The target is an XRE family transcriptional regulator from Clostridia, possibly a single domain of it.

Target sequence: MKNKLKEIRKSLNMTGVELAKKVGVSHSLIYMIEGGYRNPSMKLAKKIAKTLGKSLDEIFFDDICHETLLKSNETA

Starting nanobody, numbered sequentially rather than by an antibody scheme: QVQLVESGGGLVQAGGSLRLSCTASGRTSSIELTAWFRQAPGKERDRVSAIYFDDNSTWYHDSVKGRFTISRDNAKNTVYLQMNSLKPEDTAVYYCAAWALDPGNPYFMDEYWGQGTQVTVSS

Co-folded model of the target and the binder:
């Protein structure tokens, strides 16, 4: 799955080591997810999203809507 | 270890409706989510909708909200995409994808894809 985990984590000034610690997994596991080498389980993905204060969709699915997002329903 | 078969595609006039089905076989109890994607010619594959099996929560791309509904029937191992008020821009090959827990590593899911079903919406 293509994802924005690294981008979002960095925008929050959080290191990969800090995220791994907060989530309770190894740093190499976070690295594999960020690189797109592995898909996190649903349980892990939700924990990551909660830790970052973001929706699951923002982190793991957001990139397919970049142009559409600027015209999103939120402008209504 | 998981196979997905889409069905229900076809030709429909604008404003019409279709229901797509995605039927899973194999290690179906390990599936944690199923999503629909679509790809029009010359375009990237886009995520249309998803259903998360733990709480049945759903996600919709903004372009389909209010028109498409994802649902599931556990007894039949089937996820549906009800597509209403179809527009020519909905024309694409629709793919079903599922993510199932890796039996060797519970931190990860493996990704499985169907072969796709064509949806054509004429004006």
């Amino acid at each position: 799955m293509k994802n924005k985990l690294k981008e979002i984590r960095k925008s929050l000034n959080m290191t990969g080591v800090e995220l791994a610690k907060k989530v309770g997994v190894s740093h190499s596991l976070i690295y594999m997810i960020e690189g797109g080498y592995r898909n996190p389980s649903m349980k892990l993905a939700k924990k990551i999203a909660k830790t970052l204060g973001k929706s699951l969709d923002e982190i793991f699915f957001d990139d397919i809507c970049h142009e559409t997002l600027l015209k999103s329903n939120e402008t209504a | 270890q998981v196979q997905l078969v889409e069905s229900g595609g076809g030709l429909v006039q604008a404003g019409g409706s279709l229901r797509l089905s995605c039927t899973a076989s194999g290690r179906t109890s390990s599936i944690e989510l199923t999503a629909w994607f679509r790809q029009a010619p010359g375009k990237e594959r886009d995520r249309v909708s998803a259903i998360y099996f733990d709480d049945n929560s759903t996600w919709y791309h903004d372009s389909v909200k209010g028109r498409f509904t994802i649902s599931r029937d556990n007894a039949k191992n089937t996820v549906y995409l009800q597509m209403n008020s179809l527009k020519p821009e909905d024309t694409a090959v629709y793919y079903c994808a599922a993510w199932a827990l890796d039996p060797g590593n519970p931190y990860f899911m493996d990704e499985y894809w169907g072969q796709g079903t064509q949806v054509t919406v004429s004006s």

All structures and binding effects described here are predicted by computation; none has been measured.

Trial 1 makes the change F108G in the binder's CDR3, where Phe108 rests against the target's Leu29, Met32, Ile33 and Arg38. Predicted binding deteriorates sharply versus the starting design, which remains the baseline. The variant cannot be placed reliably on the target. Glycine leaves a largely hydrophobic patch uncovered and makes the loop more flexible, so the phenyl ring is probably an anchor.

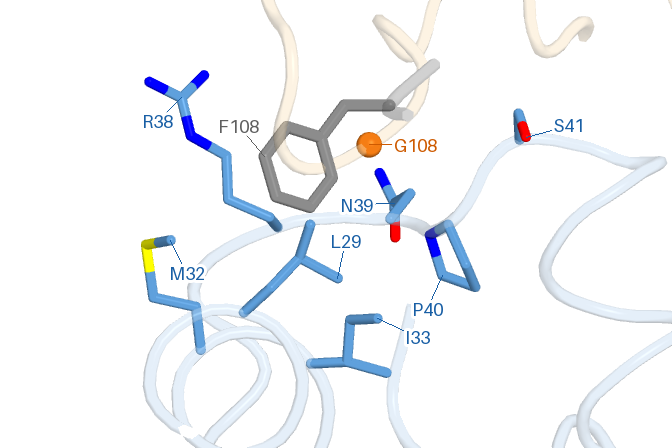
F108G near the target's Leu29, Met32, Ile33 and Arg38, with the old side chain in gray, the new one in orange and target residues in blue. These views use one predicted model apiece and draw its polar contacts as dashes; the text counts only contacts that most of the models share.

Trial 2 makes E111L in CDR3, where Glu111 hydrogen bonds to the target's Asn39. The change yields a binder predicted to be tighter, and it becomes the baseline. Leu111 only grazes the target's Met1 and Asn39, while the binder's Tyr52 gains contact with target Phe61. The hydrogen bond is evidently dispensable, perhaps because it does not repay the cost of stripping water from a carboxylate.

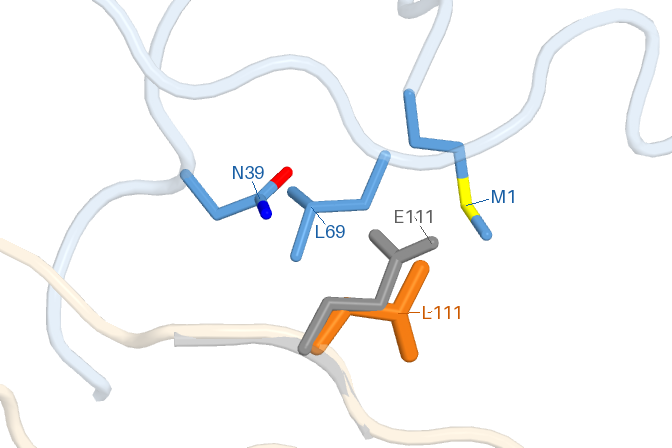
E111L beside the target's Met1, Asn39 and Leu69.

Trial 3 makes D110Y at a CDR3 position with no persistent target contact. In this variant, the modelled interaction is greatly weakened, and the change is dropped. No dependable binding arrangement emerges, and the contacts do not explain why. Asp110 may help shape the loop, or tyrosine may be too bulky here.

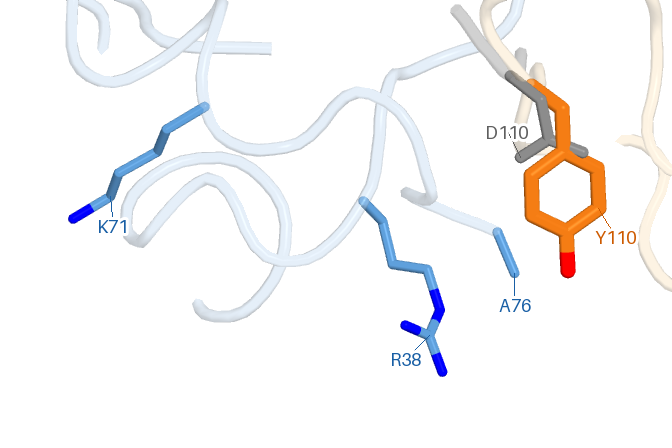
D110Y with the target's Arg38, Lys71 and Ala76.

Trial 4 combines L33Q in CDR1 with L101F, N105Y and Y107M in CDR3. The binder's Leu33 lies against target Met42 and Phe61, Leu101 meets target Ser41, and Asn105 has no regular partner. Tyr107 covers the target's Val25, Leu29 and Leu44 and forms a backbone-to-backbone hydrogen bond with Ser41. Predicted binding falls far below the baseline, and the set is discarded. The complex has no well-defined geometry. A polar group at 33 and the loss of the ring at 107 could each disturb hydrophobic contacts, but no single change can be blamed.

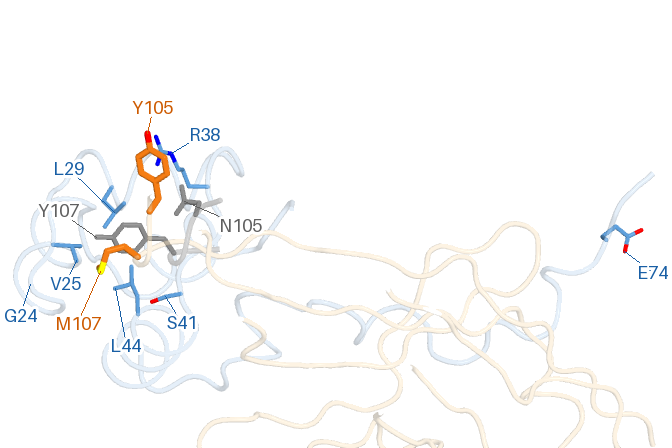
Y107M and N105Y with target residues including Val25, Leu29, Ser41 and Leu44.

Trial 5 makes E32F in CDR1, where Glu32 touches the target's Met42 and hydrogen bonds to its backbone. This yields a much looser binder in the prediction, so Glu32 stays. The variant finds no convincing position on the target. Phenylalanine cannot make that hydrogen bond, and its rigid ring may crowd the interface or distort CDR1.

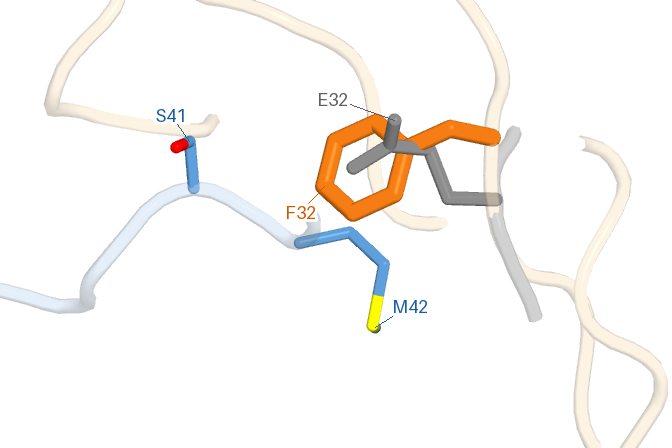
E32F next to the target's Ser41 and Met42.

Trial 6 makes Y107F, removing the hydroxyl from the CDR3 ring that covers the target's Val25, Leu29 and Leu44. The computed interaction is preserved, and the baseline is unchanged. Phe107 keeps those contacts and the backbone bond to target Ser41. The ring and main chain appear to do the work, with little help from the hydroxyl.

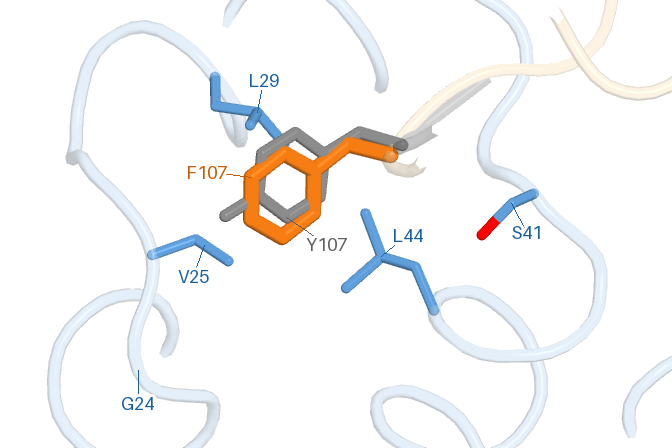
Y107F among the target's Gly24, Val25, Leu29, Ser41 and Leu44.

Trial 7 makes P106K in CDR3, where the backbone of Pro106 hydrogen bonds to the target's Ser41. Predicted binding holds steady, and the change is not adopted. Lys106 makes the same bond. A contact made through the main chain can survive a very different side chain, which likely explains the tolerance.

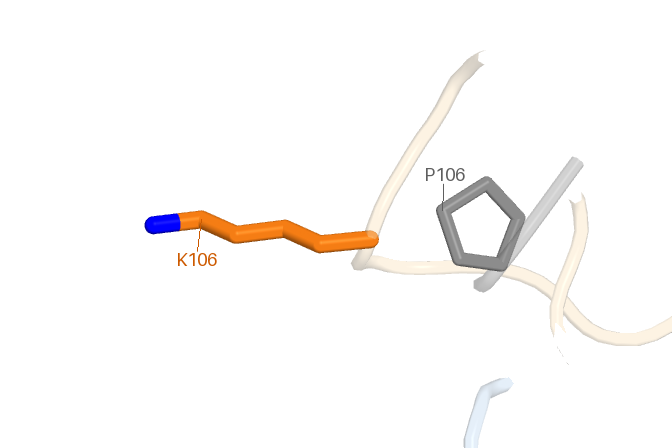
P106K, with no target residue near enough to be drawn.

Trial 8 combines G104R, N105E, F108L and Y112R, all in CDR3. Of the old residues, only Phe108 consistently meets the target, at Leu29, Met32, Ile33 and Arg38. The set yields a binder expected to be far looser than the baseline and is not kept. Its placement on the target is unresolved. Leucine may fill the patch less well than a phenyl ring, but the new charges and the loss of a flexible glycine could also upset the loop.

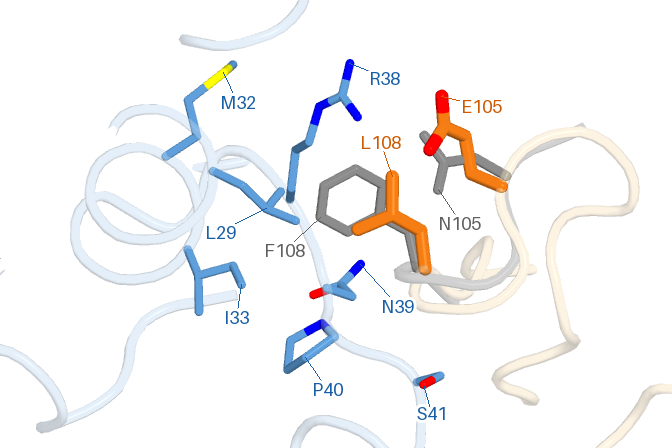
F108L and N105E with target residues including Leu29, Met32, Ile33 and Arg38.

Trial 9 combines D54T and W59Y in CDR2 with D102Q and P106Y in CDR3. Asp54 forms a salt bridge with target Lys46, and Trp59 leans on target Asp57 and Asp63. Asp102 brushes target Arg38, and Pro106 has its backbone bond to target Ser41. The modelled interaction is weakened, so the baseline stands.

Thr54 hydrogen bonds to Lys46 and touches the target's Met42, Tyr59 only just reaches Asp57, and Gln102 has no lasting contact. Tyr106 retains the backbone bond, but the neighboring Tyr107 loses target Val25. The missing charge pair and the thinner contacts are plausible causes, though they cannot be separated.

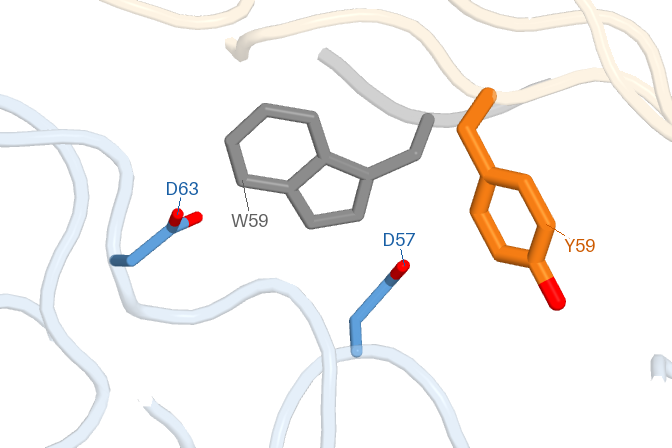
W59Y beside the target's Asp57 and Asp63.

Trial 10 combines Y52K in CDR2 with Y107Q, F108E and M109Y in CDR3. Tyr52 contacts the target's Met42, Asp57 and Phe61 and hydrogen bonds to Asp57. Tyr107 and Phe108 cover the hydrophobic surface around target Leu29. Met109 lies along target Pro40, Ser41 and Met42 and pairs its backbone with that of Asn39. Predicted binding deteriorates severely, and none of the changes is retained. No credible complex is obtained. Swapping aromatic rings for polar or charged groups probably strips away much of the hydrophobic interface, although individual effects are unknown.

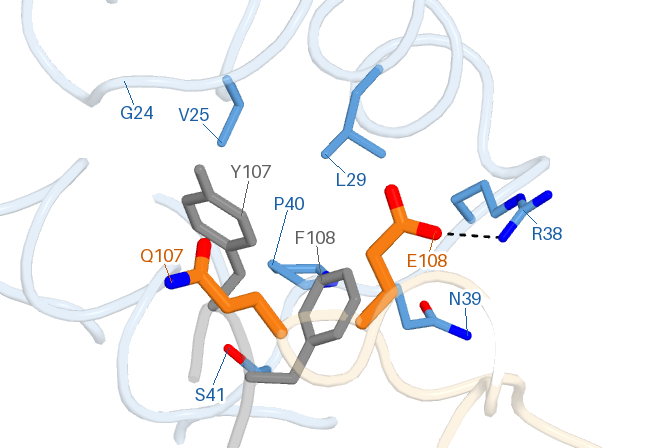
Y107Q and F108E with target residues including Val25, Leu29, Arg38 and Ser41.

Trial 11 makes W59R in CDR2, where Trp59 lies against the target's Asp57 and Asp63. The change yields a tighter predicted binder and joins E111L in the baseline. The binder shifts on the target, and Arg59 forms a salt bridge with target Asp57 while reaching Ile64 and His66. The binder's framework Arg47 gives up its own bridge to Asp57 and gains target Ile64, and the binder's Trp99 loses target Phe61. A long, positive side chain seems to suit this acidic area better than an indole, though the repositioning may contribute too.

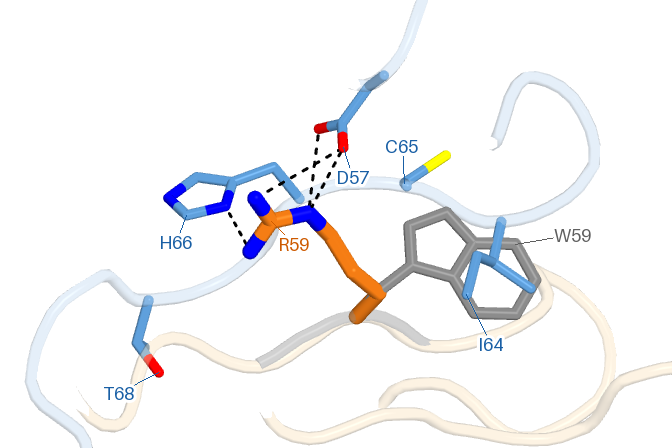
W59R with the target's Asp57, Ile64, Cys65, His66 and Thr68.

Trial 12 combines D54E and T58A in CDR2 with L101N and Y107F in CDR3. Asp54 is paired with target Lys46, Thr58 skims target His66, Thr68 and Lys71, and Leu101 lightly touches target Ser41. Tyr107 holds its usual place on the target's Val25, Leu29 and Leu44. The computed interaction is strengthened, and all four changes enter the baseline.

Glu54 keeps the salt bridge, and Ala58 makes a backbone-to-backbone hydrogen bond with target Glu67. Asn101 has no regular contact, while Phe107 reproduces those of tyrosine. The binder's Glu32 and Leu33 both let go of target Met42, so Glu32's hydrogen bond appears not to be essential here. The new backbone pairing is a plausible source of the gain, and Y107F alone was neutral earlier, but the credit belongs to the set.

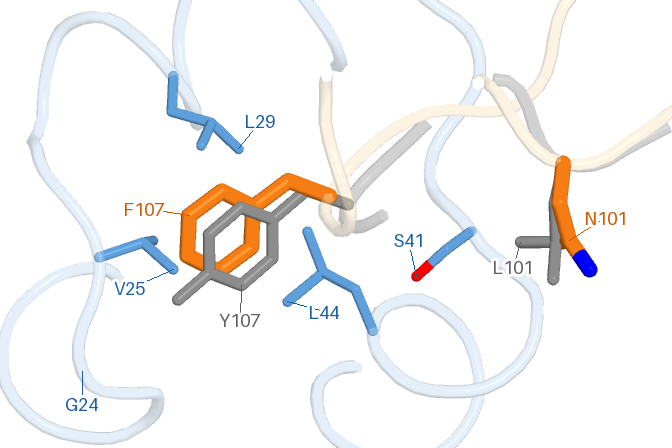
Y107F and L101N with the target's Gly24, Val25, Leu29, Ser41 and Leu44.

Trial 13 makes W99T in CDR3, where Trp99 sits against the target's Met1 and Asn39. Predicted binding drops far below the baseline, so tryptophan stays. The binder moves, bringing its Thr99, Leu33 and Phe37 against target Ile64, and Phe37 also against Asp63. Its Leu33 and Arg47 lose target Phe61, and Arg47 loses a salt bridge with Asp63. The large indole probably holds the binder in register, and the new contacts do not appear to compensate.

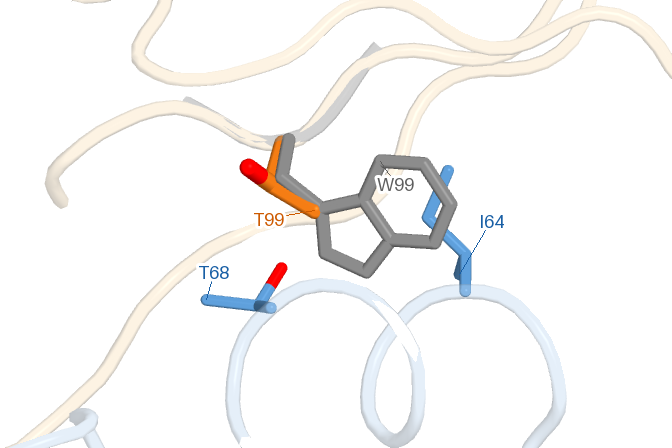
W99T with the target's Ile64 and Thr68.

Trial 14 applies P106K to the current baseline, in which Pro106 still bonds to target Ser41 through its backbone. It yields a binder predicted to be equivalent and is not carried forward. Lysine again keeps the bond, supporting the idea that this side chain matters little.

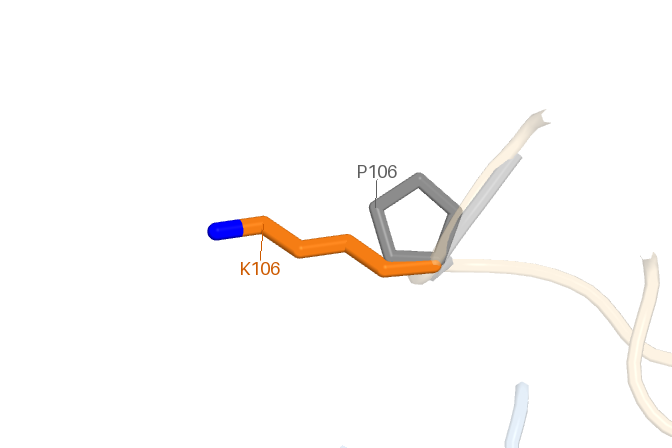
P106K, shown without target residues because none lies close enough.

Trial 15 makes Y52G in CDR2, where Tyr52 nestles against the target's Leu56 and Phe61 and hydrogen bonds to Asp57. The modelled interaction is weakened, and the change is set aside. Gly52 has no sustained target contact, and the binder's Arg59 picks up Phe61 but loses its hydrogen bond to target His66. Tyrosine likely fits because it offers both a ring for the hydrophobic residues and a hydroxyl for the acid.

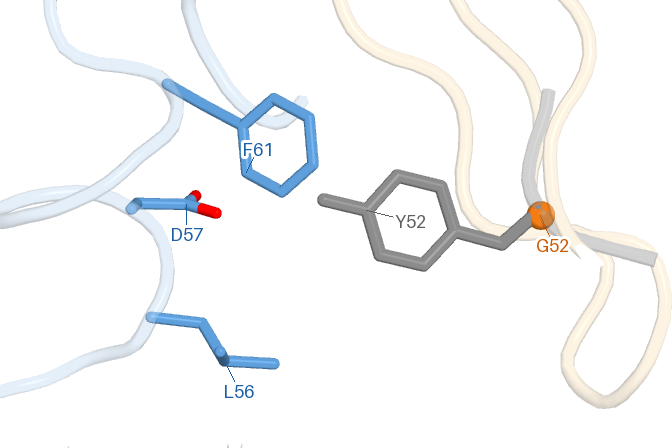
Y52G beside the target's Leu56, Asp57 and Phe61.

Trial 16 makes L33V in CDR1, where Leu33 touches the target's Phe61. Predicted binding stays about level, and the baseline keeps leucine. Val33 still meets Phe61, while the binder's Glu32 and Tyr52 regain target Met42 and its Trp99 regains Phe61. A smaller aliphatic side chain seems sufficient, and the added contacts bring no clear benefit.

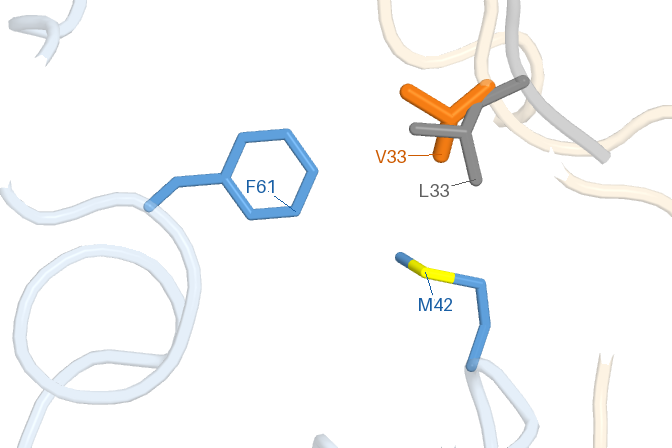
L33V near the target's Met42 and Phe61.

The best design overall comes from trial 12 and carries D54E, T58A, W59R, L101N, Y107F and E111L. It is predicted to bind far better than the starting nanobody, with moderate confidence in the modelled interface.

Final sequence: QVQLVESGGGLVQAGGSLRLSCTASGRTSSIELTAWFRQAPGKERDRVSAIYFEDNSARYHDSVKGRFTISRDNAKNTVYLQMNSLKPEDTAVYYCAAWANDPGNPFFMDLYWGQGTQVTVSS

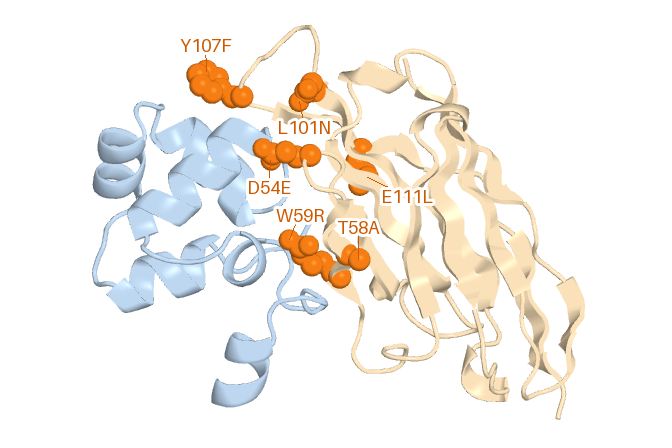
The whole final complex, with the target in pale blue, the binder in pale orange and side chains that differ from the start as orange spheres.

For this target, the predictions favor an aromatic CDR3. Phe108 covers the target's Leu29, Ile33 and Arg38, either tyrosine or phenylalanine at 107 covers Val25, Leu29 and Leu44, and Trp99 meets Met1 and Asn39. The backbone of binder residues 106, 107 and 109 hydrogen bonds to the target's Asn39 and Ser41. Position 106 accepts proline or lysine, and leucine is preferred to glutamate at 111.

Around target Phe61, the predictions favor Tyr52 and a modest aliphatic residue at binder position 33. Charges are best matched, with Arg59 facing target Asp57, framework Arg47 facing Asp63, and an acidic residue at 54 facing Lys46. The best design also pairs the backbone of its Ala58 and Tyr60 with the target's Glu67 and Cys65.

The changes to avoid are those that shrink Trp99, Phe108 or Tyr52, or put phenylalanine at 32 or tyrosine at 110. Polar replacements at 33, 107 and 108 also look risky, though they appear only alongside other changes.